Substitutions in a minibinder against an L,D-TPase catalytic domain

The target was an L,D-TPase catalytic domain-containing protein from Verrucomicrobiota.

Target sequence: MVISLSRQRAFVYVGNRLAIDSPICSGKRTGMTPKGQFTILEKDLNHRSTIYGNFVDNLGRVVKAGVSTRIDSAPSGTHFVGAPMKRFLRMTLKGIGLHAGYLPGYPDSHGCIRLPADMATIIYNMVPLGTPVVVE

Starting binder sequence: DNLPELPSEEAKEQKEEMKAQLRMILKRLIKSIRNGEKLSKEDLDKFEDAFYDFYAFMVKNGFPVEEADAIFDRMEAILQAEAAKANQ

The predicted pose of the binder on its target:
């Protein structure tokens, strides 16, 4: 699999044949989505971010939205609920990978590579653990 | 010893403990790769949590963030090299 940050595309090959050409949304700023050679370390259908999410009360109501567990403290009586990262394909130890998400038409993430929902489904089902990922 | 200027002896000791925690999780992940086993989601999430705690700790206590970046990059490279070898 090849991720082109300059083109904002993901390319999946079967052998030497290009099988998938998908739009992506990568990290908002240079360096947020790391370049290099990686492998798919984990697949998780319903992953939740451990860093970004909301604080919710015991009734599940959102008390504070758009928080980071590294910056924000949970208000009394609330707990952290991570943002959904459906069809997650983990690339890095720090939790960067591919997942289903919104594509605004420009790089906008905290570092992960967002895929359209239909492409996330196809790629998730096609790509096994250990698949090489080159980010360029 | 001294009150918090940058960095204290207590902060230096805690830095080494946090590095040791990261290394311990990494060793488990590498062992799983070498055994052809699926990586534990729990260990992957624990490593991610421990890394961000370590980075925040380094910033708060006045350690160079470049040191934290270098430590992480080294650990990532080791894991990715093992994963690549296991697949080929």
């Amino acid at each position: 699999m090849v991720i082109s940050l300059s083109r904002q595309r993901a390319f999946v090959y079967v052998g030497n044949r290009l099988a998938i050409d998908s739009p992506i949304c990568s990290g908002k700023r240079t360096g947020m989505t790391p370049k290099g050679q990686f492998t798919i370390l984990e697949k998780d259908l319903n992953h939740r971010s451990t860093i970004y999410g909301n604080f919710v009360d015991n009734l599940g109501r959102v008390v504070k939205a758009g928080v980071s567990t590294r910056i924000d403290s949970a208000p009394s009586g609330t707990h952290f609920v991570g943002a959904p990262m459906k069809r997650f394909l983990r690339m890095t130890l720090k939790g960067i990978g591919l997942h289903a998400g919104y594509l605004p038409g420009y790089p906008d993430s905290h570092g992960c590579i967002r895929l359209p929902a239909d492409m996330a489904t196809i790629i998730y089902n096609m790509v096994p653990l250990g698949t090489p990922v080159v980010v360029e | 010893d001294n009150l918090p200027e940058l960095p204290s002896e207590e902060a230096k000791e805690q830095k080494e403990e946090m590095k040791a925690q990261l290394r311990m999780i990494l060793k488990r992940l590498i062992k799983s790769i070498r055994n052809g086993e699926k990586l534990s989601k729990e260990d992957l999430d624990k490593f991610e949590d421990a890394f961000y705690d370590f980075y925040a700790f380094m910033v708060k206590n006045g350690f160079p963030v470049e040191e934290a970046d270098a430590i992480f990059d080294r650990m990532e490279a080791i894991l990715q090299a093992e994963a690549a070898k296991a697949n080929q």

All structures and binding effects described here came from computation, and none was measured.

1. When F72K+L79N was made, binding was predicted to be far poorer than for the starting design, which served as the template. The variant could not be placed reliably on the target. In the binder's third helix, Phe72 had rested against target Leu93 and Lys94, and Leu79 against target Leu41 and Leu93. The polar replacements probably removed hydrophobic cover from these leucines, and Lys72 may also have been repelled by target Lys94.

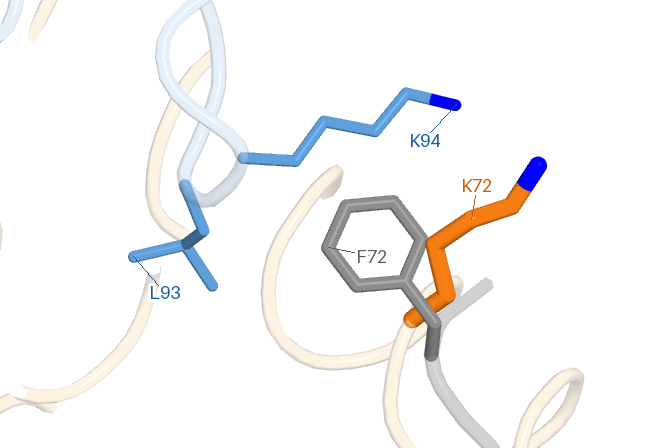
F72K laid onto the template's pose near target Leu93 and Lys94, with the old side chain gray, the new one orange and target residues blue. Each close-up shows one of several predicted models, with close polar atoms joined by dashes; only those that persist from model to model count as bonds in the text.

2. Carrying L44G+F47W, the design was expected to be a much weaker binder than the template, and its position on the target was uncertain. In the second helix, binder Leu44 had lain across target Glu42 and Arg90, while binder Phe47 met target Leu93. Glycine removes a side chain and tends to destabilize helices, and tryptophan needs more room than phenylalanine. Either could have been responsible.

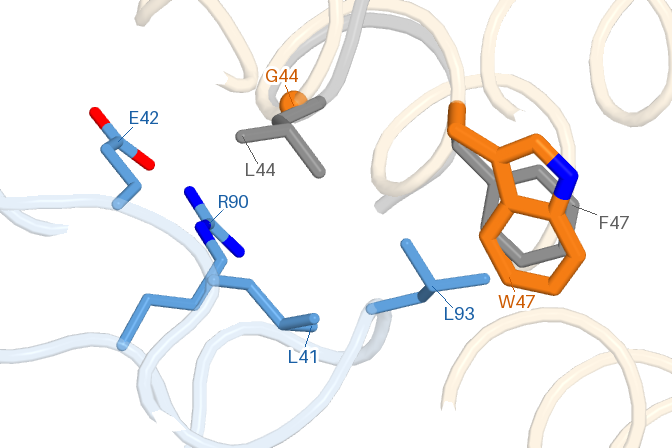
L44G+F47W with target Leu41, Glu42, Arg90 and Leu93.

3. With L44E+Q80Y, the binder's predicted hold loosened sharply, leaving no dependable model of the complex. Glutamate at binder position 44 would have brought a negative charge close to target Glu42. In the third helix, binder Gln80 had touched target Phe38 and hydrogen-bonded to Thr39 and the Met91 backbone. A tyrosine ring would be unlikely to reproduce that geometry, although the two effects were not separated.

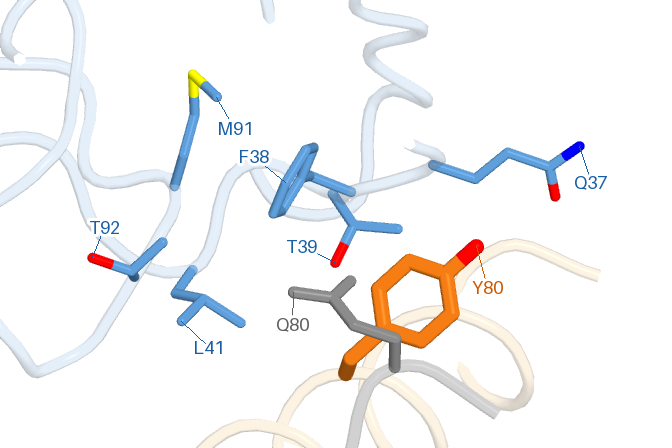
Q80Y among target Phe38, Thr39, Leu41 and Met91.

4. Relative to the template, Y52H+E76Q made the predicted interaction stronger. In the second helix, binder His52 kept the tyrosine's contacts with target Ile51 and Arg70 and its hydrogen bond to the Lys94 backbone, but no longer packed against Lys94. In the third helix, binder Gln76 stayed beside target Thr92, kept the hydrogen bond to the Leu93 backbone and added one to the Met91 backbone, while giving up packing against Leu93. An amide can donate hydrogen bonds as well as accept them, so it may have suited this stretch of backbone better than a carboxylate. Neither substitution was tested alone, and both entered the template.

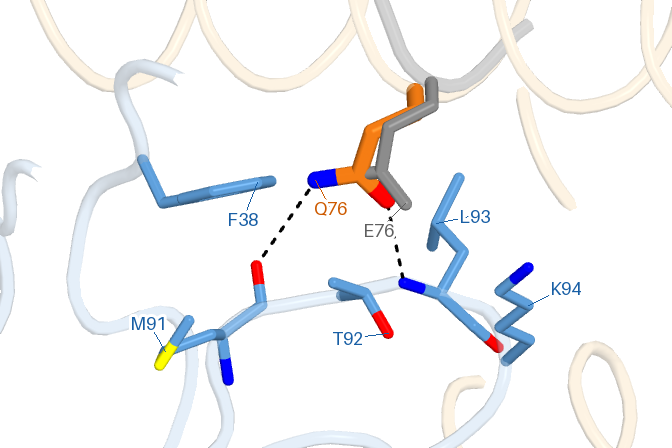
E76Q beside target Met91, Thr92 and Leu93.

5. When L39I+F47I+F72W was made, binding was expected to be far poorer, and no credible bound arrangement emerged. Binder Leu39, in the loop before the second helix, had touched target Leu41, and binder Phe47 and Phe72 had both met target Leu93. All the replacements were hydrophobic, which suggested that shape mattered too. Isoleucine branches close to the backbone, and tryptophan may have crowded the target loop. The template was kept.

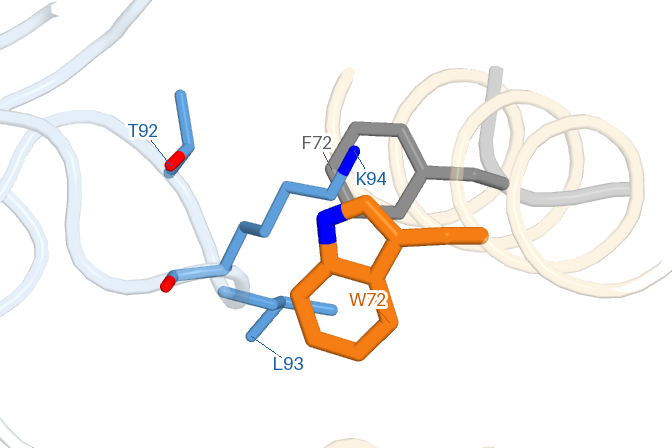
F72W next to target Thr92, Leu93 and Lys94.

6. Carrying D45E+Q80E, the design was predicted to be a weaker binder than the template. Binder Asp45, in the second helix, had formed a salt bridge with target Arg90, whereas the longer Glu45 made no lasting contact. Binder Lys41 also lost its packing against target Glu42 and Asp44, and binder Asp49 its hydrogen bond to target Thr50. Binder Glu80, by contrast, stayed against target Phe38 and restored hydrogen bonds to Thr39 that Gln80 no longer made in this template. The contacts thus pointed to D45E as the likelier liability, and the pair was dropped.

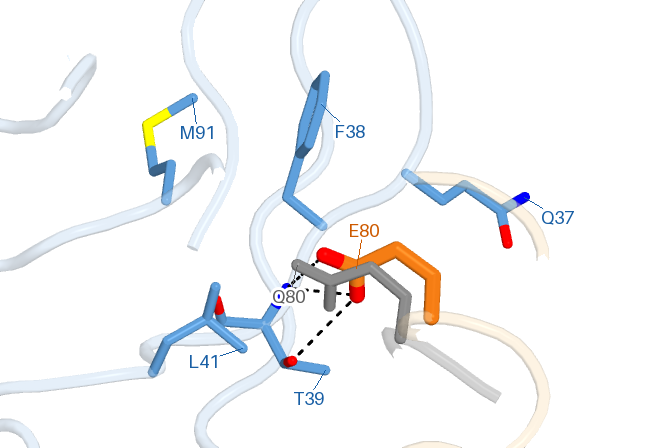
Q80E near target Phe38 and Thr39.

7. With K41L+D53Q, the modelled hold loosened greatly, and the binder had no well-defined position. Both sites lay in the second helix. Binder Lys41 had formed salt bridges with target Glu42 and Asp44 and a hydrogen bond with His47, while binder Asp53 had paired with target Arg70. Losing charge complementarity at both ends of this contact surface plausibly explained the result.

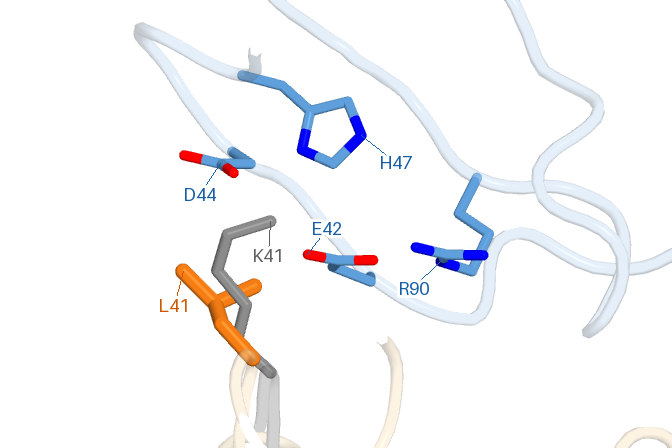
K41L facing target Glu42, Asp44, His47 and Arg90.

8. Relative to the template, L26W+F47L+D49S made the predicted interaction neither stronger nor weaker. In the first helix, binder Trp26 only grazed target Leu93, as the leucine had. Binder Leu47 maintained contact with Leu93, so an aromatic ring appeared dispensable there. Binder Ser49, in the second helix, lost the aspartate's contact with target Thr50 and its salt bridge to Arg70. Either these mattered little or other shifts compensated, such as binder Asp45 settling against target Thr50. The template stayed unchanged.

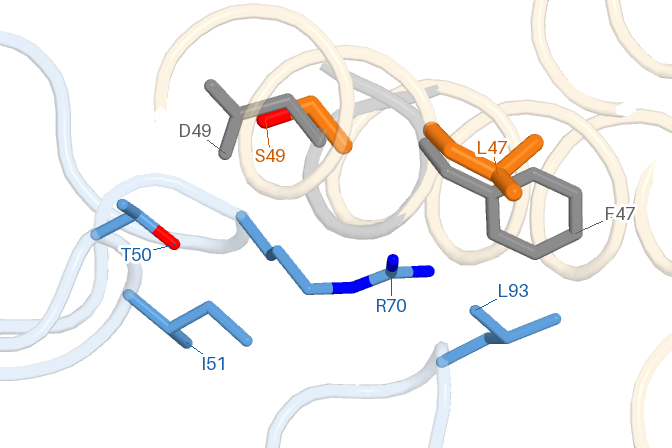
D49S+F47L with target Thr50, Ile51, Arg70 and Leu93.

9. When K41N+H52G was made, predicted binding was much poorer, and the complex could not be modelled with confidence. Asparagine at binder position 41 is polar, but lacks the charge and reach with which lysine had engaged target Glu42 and Asp44. Glycine at binder position 52 removed the ring that had met target Ile51 and Arg70, and may have made the helix less stable. Both losses could have contributed.

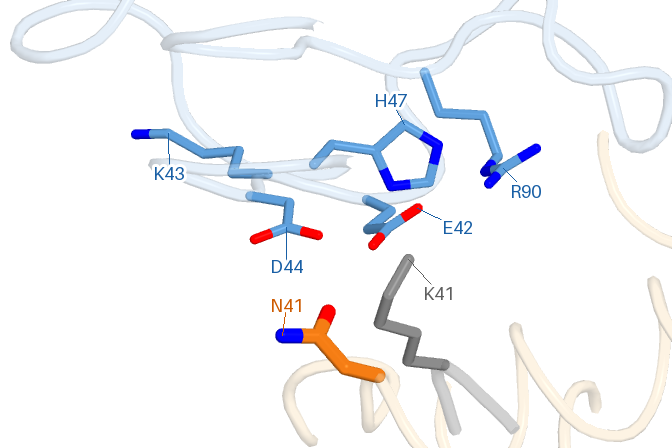
K41N opposite target Glu42, Asp44, His47 and Arg90.

10. Carrying K38D+F72E, the design was predicted to be a weaker binder than the template. In the binder's loop, Asp38 still touched target Leu129, as the lysine had. Binder Glu72 stayed against target Lys94 and hydrogen-bonded to its backbone, but lost the phenylalanine's contact with Leu93. Binder His52 also lost its packing against target Arg70. The new polar bond may not have repaid the lost hydrophobic contact, though the charge reversal at position 38 could have shared the cost.

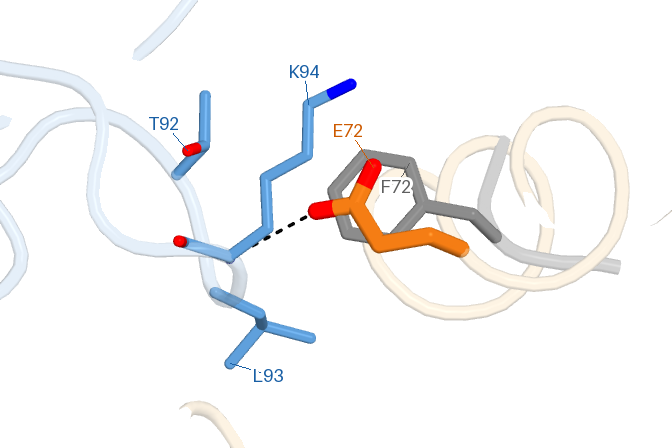
F72E beside target Thr92, Leu93 and Lys94.

11. With K41L+Q80L, the predicted hold loosened markedly, and no trustworthy bound structure was found. Binder Leu41 again offered nothing to the charges of target Glu42 and Asp44. Binder Leu80 might have touched target Phe38, but its side chain could not bond to the polar groups of Thr39. Large losses with different partner substitutions strengthened the case for binder Lys41, without isolating it.

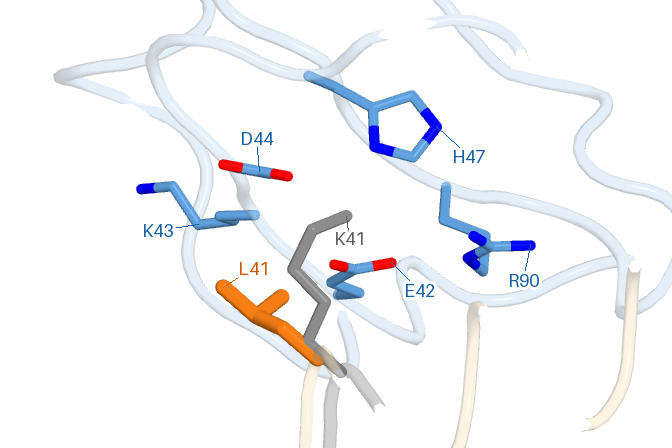
K41L near target Glu42, Lys43, Asp44, His47 and Arg90.

12. Relative to the template, F51Y+Q80E made the modelled interaction stronger. In the second helix, binder Tyr51 lay against target Lys94 just as the phenylalanine had, with no new bond from its hydroxyl. Binder Glu80 kept the contact with target Phe38 and gained hydrogen bonds to the side chain and backbone of Thr39, both of which can donate to a carboxylate. The same bonds had formed in variant 6, which supported the inference that D45E had caused that decline. A contribution from Tyr51 remained possible, and both substitutions were carried forward.

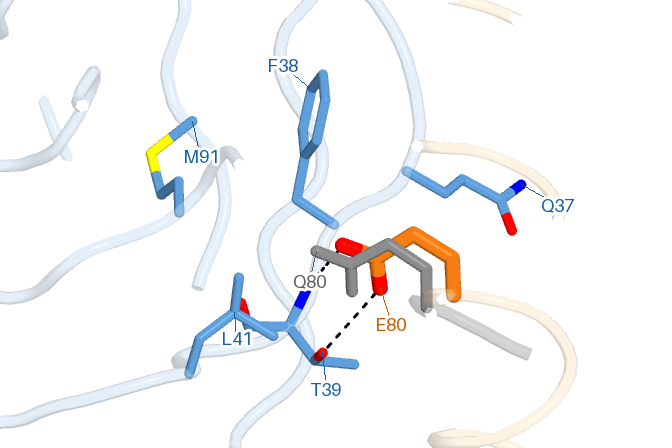
Q80E with target Phe38, Thr39, Leu41 and Met91.

13. When A11S+D49E+A83L was made, binding was predicted to be better. Binder position 11, in the first helix, stayed clear of the target. Binder Glu49 gave up the aspartate's bonds to target Arg70, but kept the hydrogen bond to Thr50 and packed against it. Near the end of the third helix, binder Leu83 made firm contact with target Thr39, which alanine had only brushed. Binder Phe72 also gained contact with target Thr92, and binder Gln76 with target Phe38. Fuller packing along the third helix was a plausible cause, though no substitution was isolated. This variant became the template.

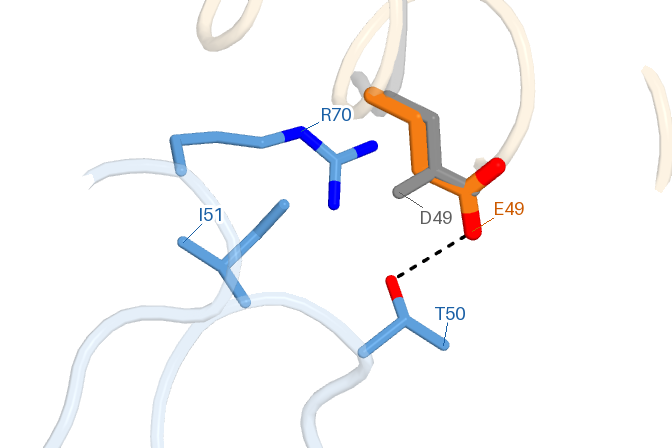
D49E near target Thr50, Ile51 and Arg70.

14. Carrying D53E+L79W, the design was computed to be a far weaker binder than the template. Binder Glu53 kept its charge but lost the salt bridge to target Arg70, which now met binder His52 and Tyr55. Binder Trp79 still touched target Leu41 and Leu93, but binder Lys38, Leu39 and Lys41 lost their packing against target Leu129, Leu41 and Glu42, respectively. The larger ring may have wedged that end of the interface open, adding to the cost of the lost salt bridge.

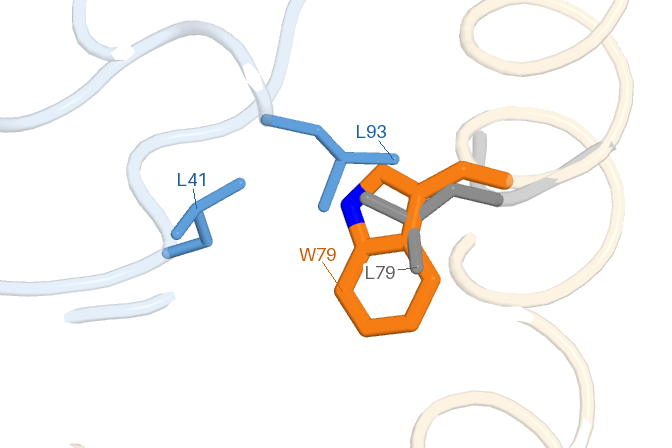
L79W against target Leu41 and Leu93.

15. With E13A+F47Y, the predicted hold was essentially unchanged. Binder position 13, in the first helix, made no sustained target contact before or after. Binder Tyr47 met target Leu93 as the phenylalanine had, so the added hydroxyl appeared to be tolerated without benefit. Neither substitution was adopted.

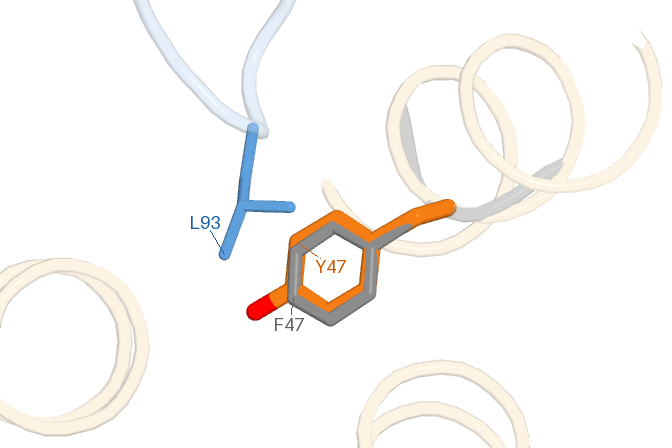
F47Y next to target Leu93.

16. Relative to the template, E17R+F47Y left the computed interaction about as strong as before. The charge reversal at binder position 17, also in the first helix, lay outside the interface. Binder Tyr47 again touched target Leu93, and although binder Phe72 lost its own contact with that residue, no overall cost was evident. The template was retained.

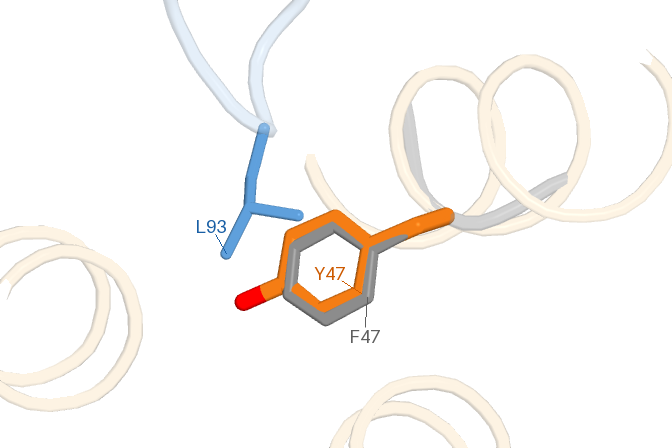
F47Y and target Leu93.

17. When E48Y+Y51L was made, binding was expected to be far poorer, with no reliable placement on the target. In the middle of the second helix, binder Glu48 had formed a salt bridge with target Arg90 while fitting against Ile51, Lys94 and Gly95. Tyrosine removed that charge and added bulk at what seemed a snug site. Leucine at binder position 51 also took away the flat ring that had lain along target Lys94, so the loss could not be assigned to either alone.

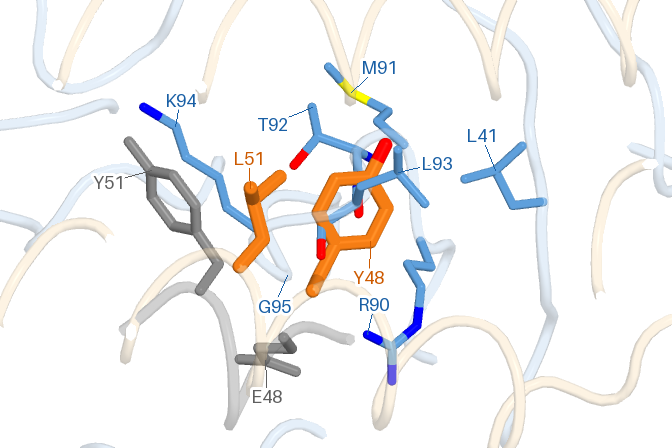
E48Y+Y51L laid onto the template's pose, with target Arg90, Leu93, Lys94 and Gly95.

18. Carrying L26M+D53N, the design was expected to be a weaker binder than the template. Binder Met26 made fuller contact with target Leu93 than leucine had, but binder Asn53 reduced the salt bridge with target Arg70 to a hydrogen bond. Nearby, binder Glu48 lost contact with target Ile51 and replaced binder Glu49 as the hydrogen-bond partner of target Thr50. Together with variants 7 and 14, this suggested that position 53 needed both the charge and the short reach of aspartate. The pair was not kept.

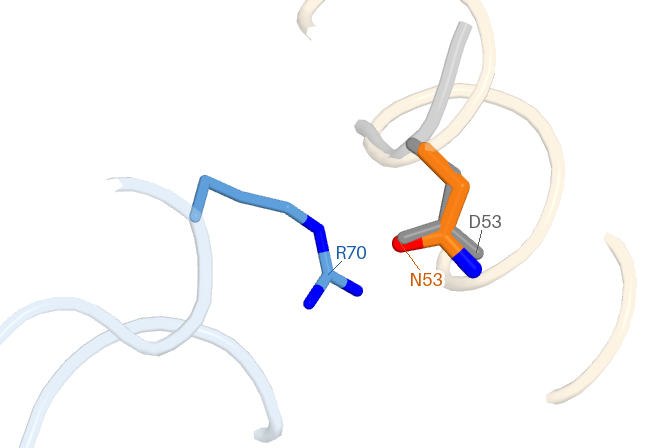
D53N beside target Arg70.

The best design was variant 13, which differed from the start by A11S+D49E+F51Y+Y52H+E76Q+Q80E+A83L. It was predicted to bind far better than the starting design, and its interface was modelled with confidence.

Final binder sequence: DNLPELPSEESKEQKEEMKAQLRMILKRLIKSIRNGEKLSKEDLDKFEEAYHDFYAFMVKNGFPVEEADAIFDRMQAILEAELAKANQ

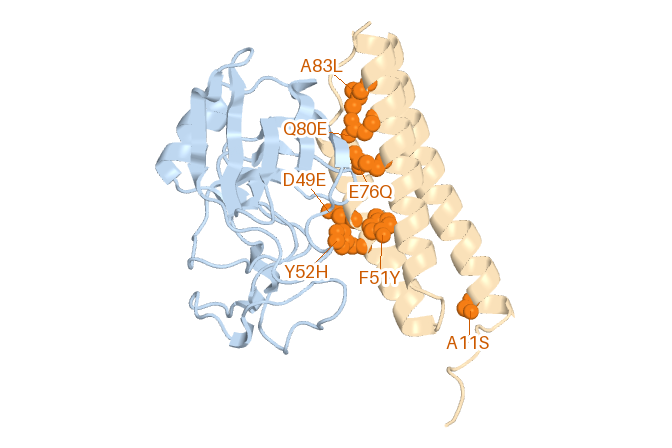
The whole final complex, with the target pale blue, the binder pale orange and the side chains that differ from the start as orange spheres.

The predictions favored a well-fitted hydrophobic surface over target Leu41 and Leu93, supplied by binder Leu39, Leu44, Phe47, Phe72 and Leu79. Around it they favored matched charges on the binder's second helix: Lys41 for target Glu42 and Asp44, Asp45 and Glu48 for target Arg90, and Asp53 for target Arg70. Binder rings at 51 and 52 suited target Lys94 and Ile51, respectively. On the third helix, the favored residues were Gln76 for the target backbone around Leu93, Glu80 for hydrogen bonds to target Thr39, and Leu83 for packing against it. Binder position 47 accepted leucine or tyrosine, position 49 seemed permissive, and positions 11, 13 and 17 lay outside the interface.

Because substitutions always came in combination, these preferences remained inferences. The predictions argued against removing binder Lys41, Glu48 or Asp53, lengthening the aspartates at 45 and 53, placing glycine at 44 or 52, making 44, 72 or 79 polar, introducing tryptophan at 47, 72 or 79, and putting leucine or tyrosine at 80.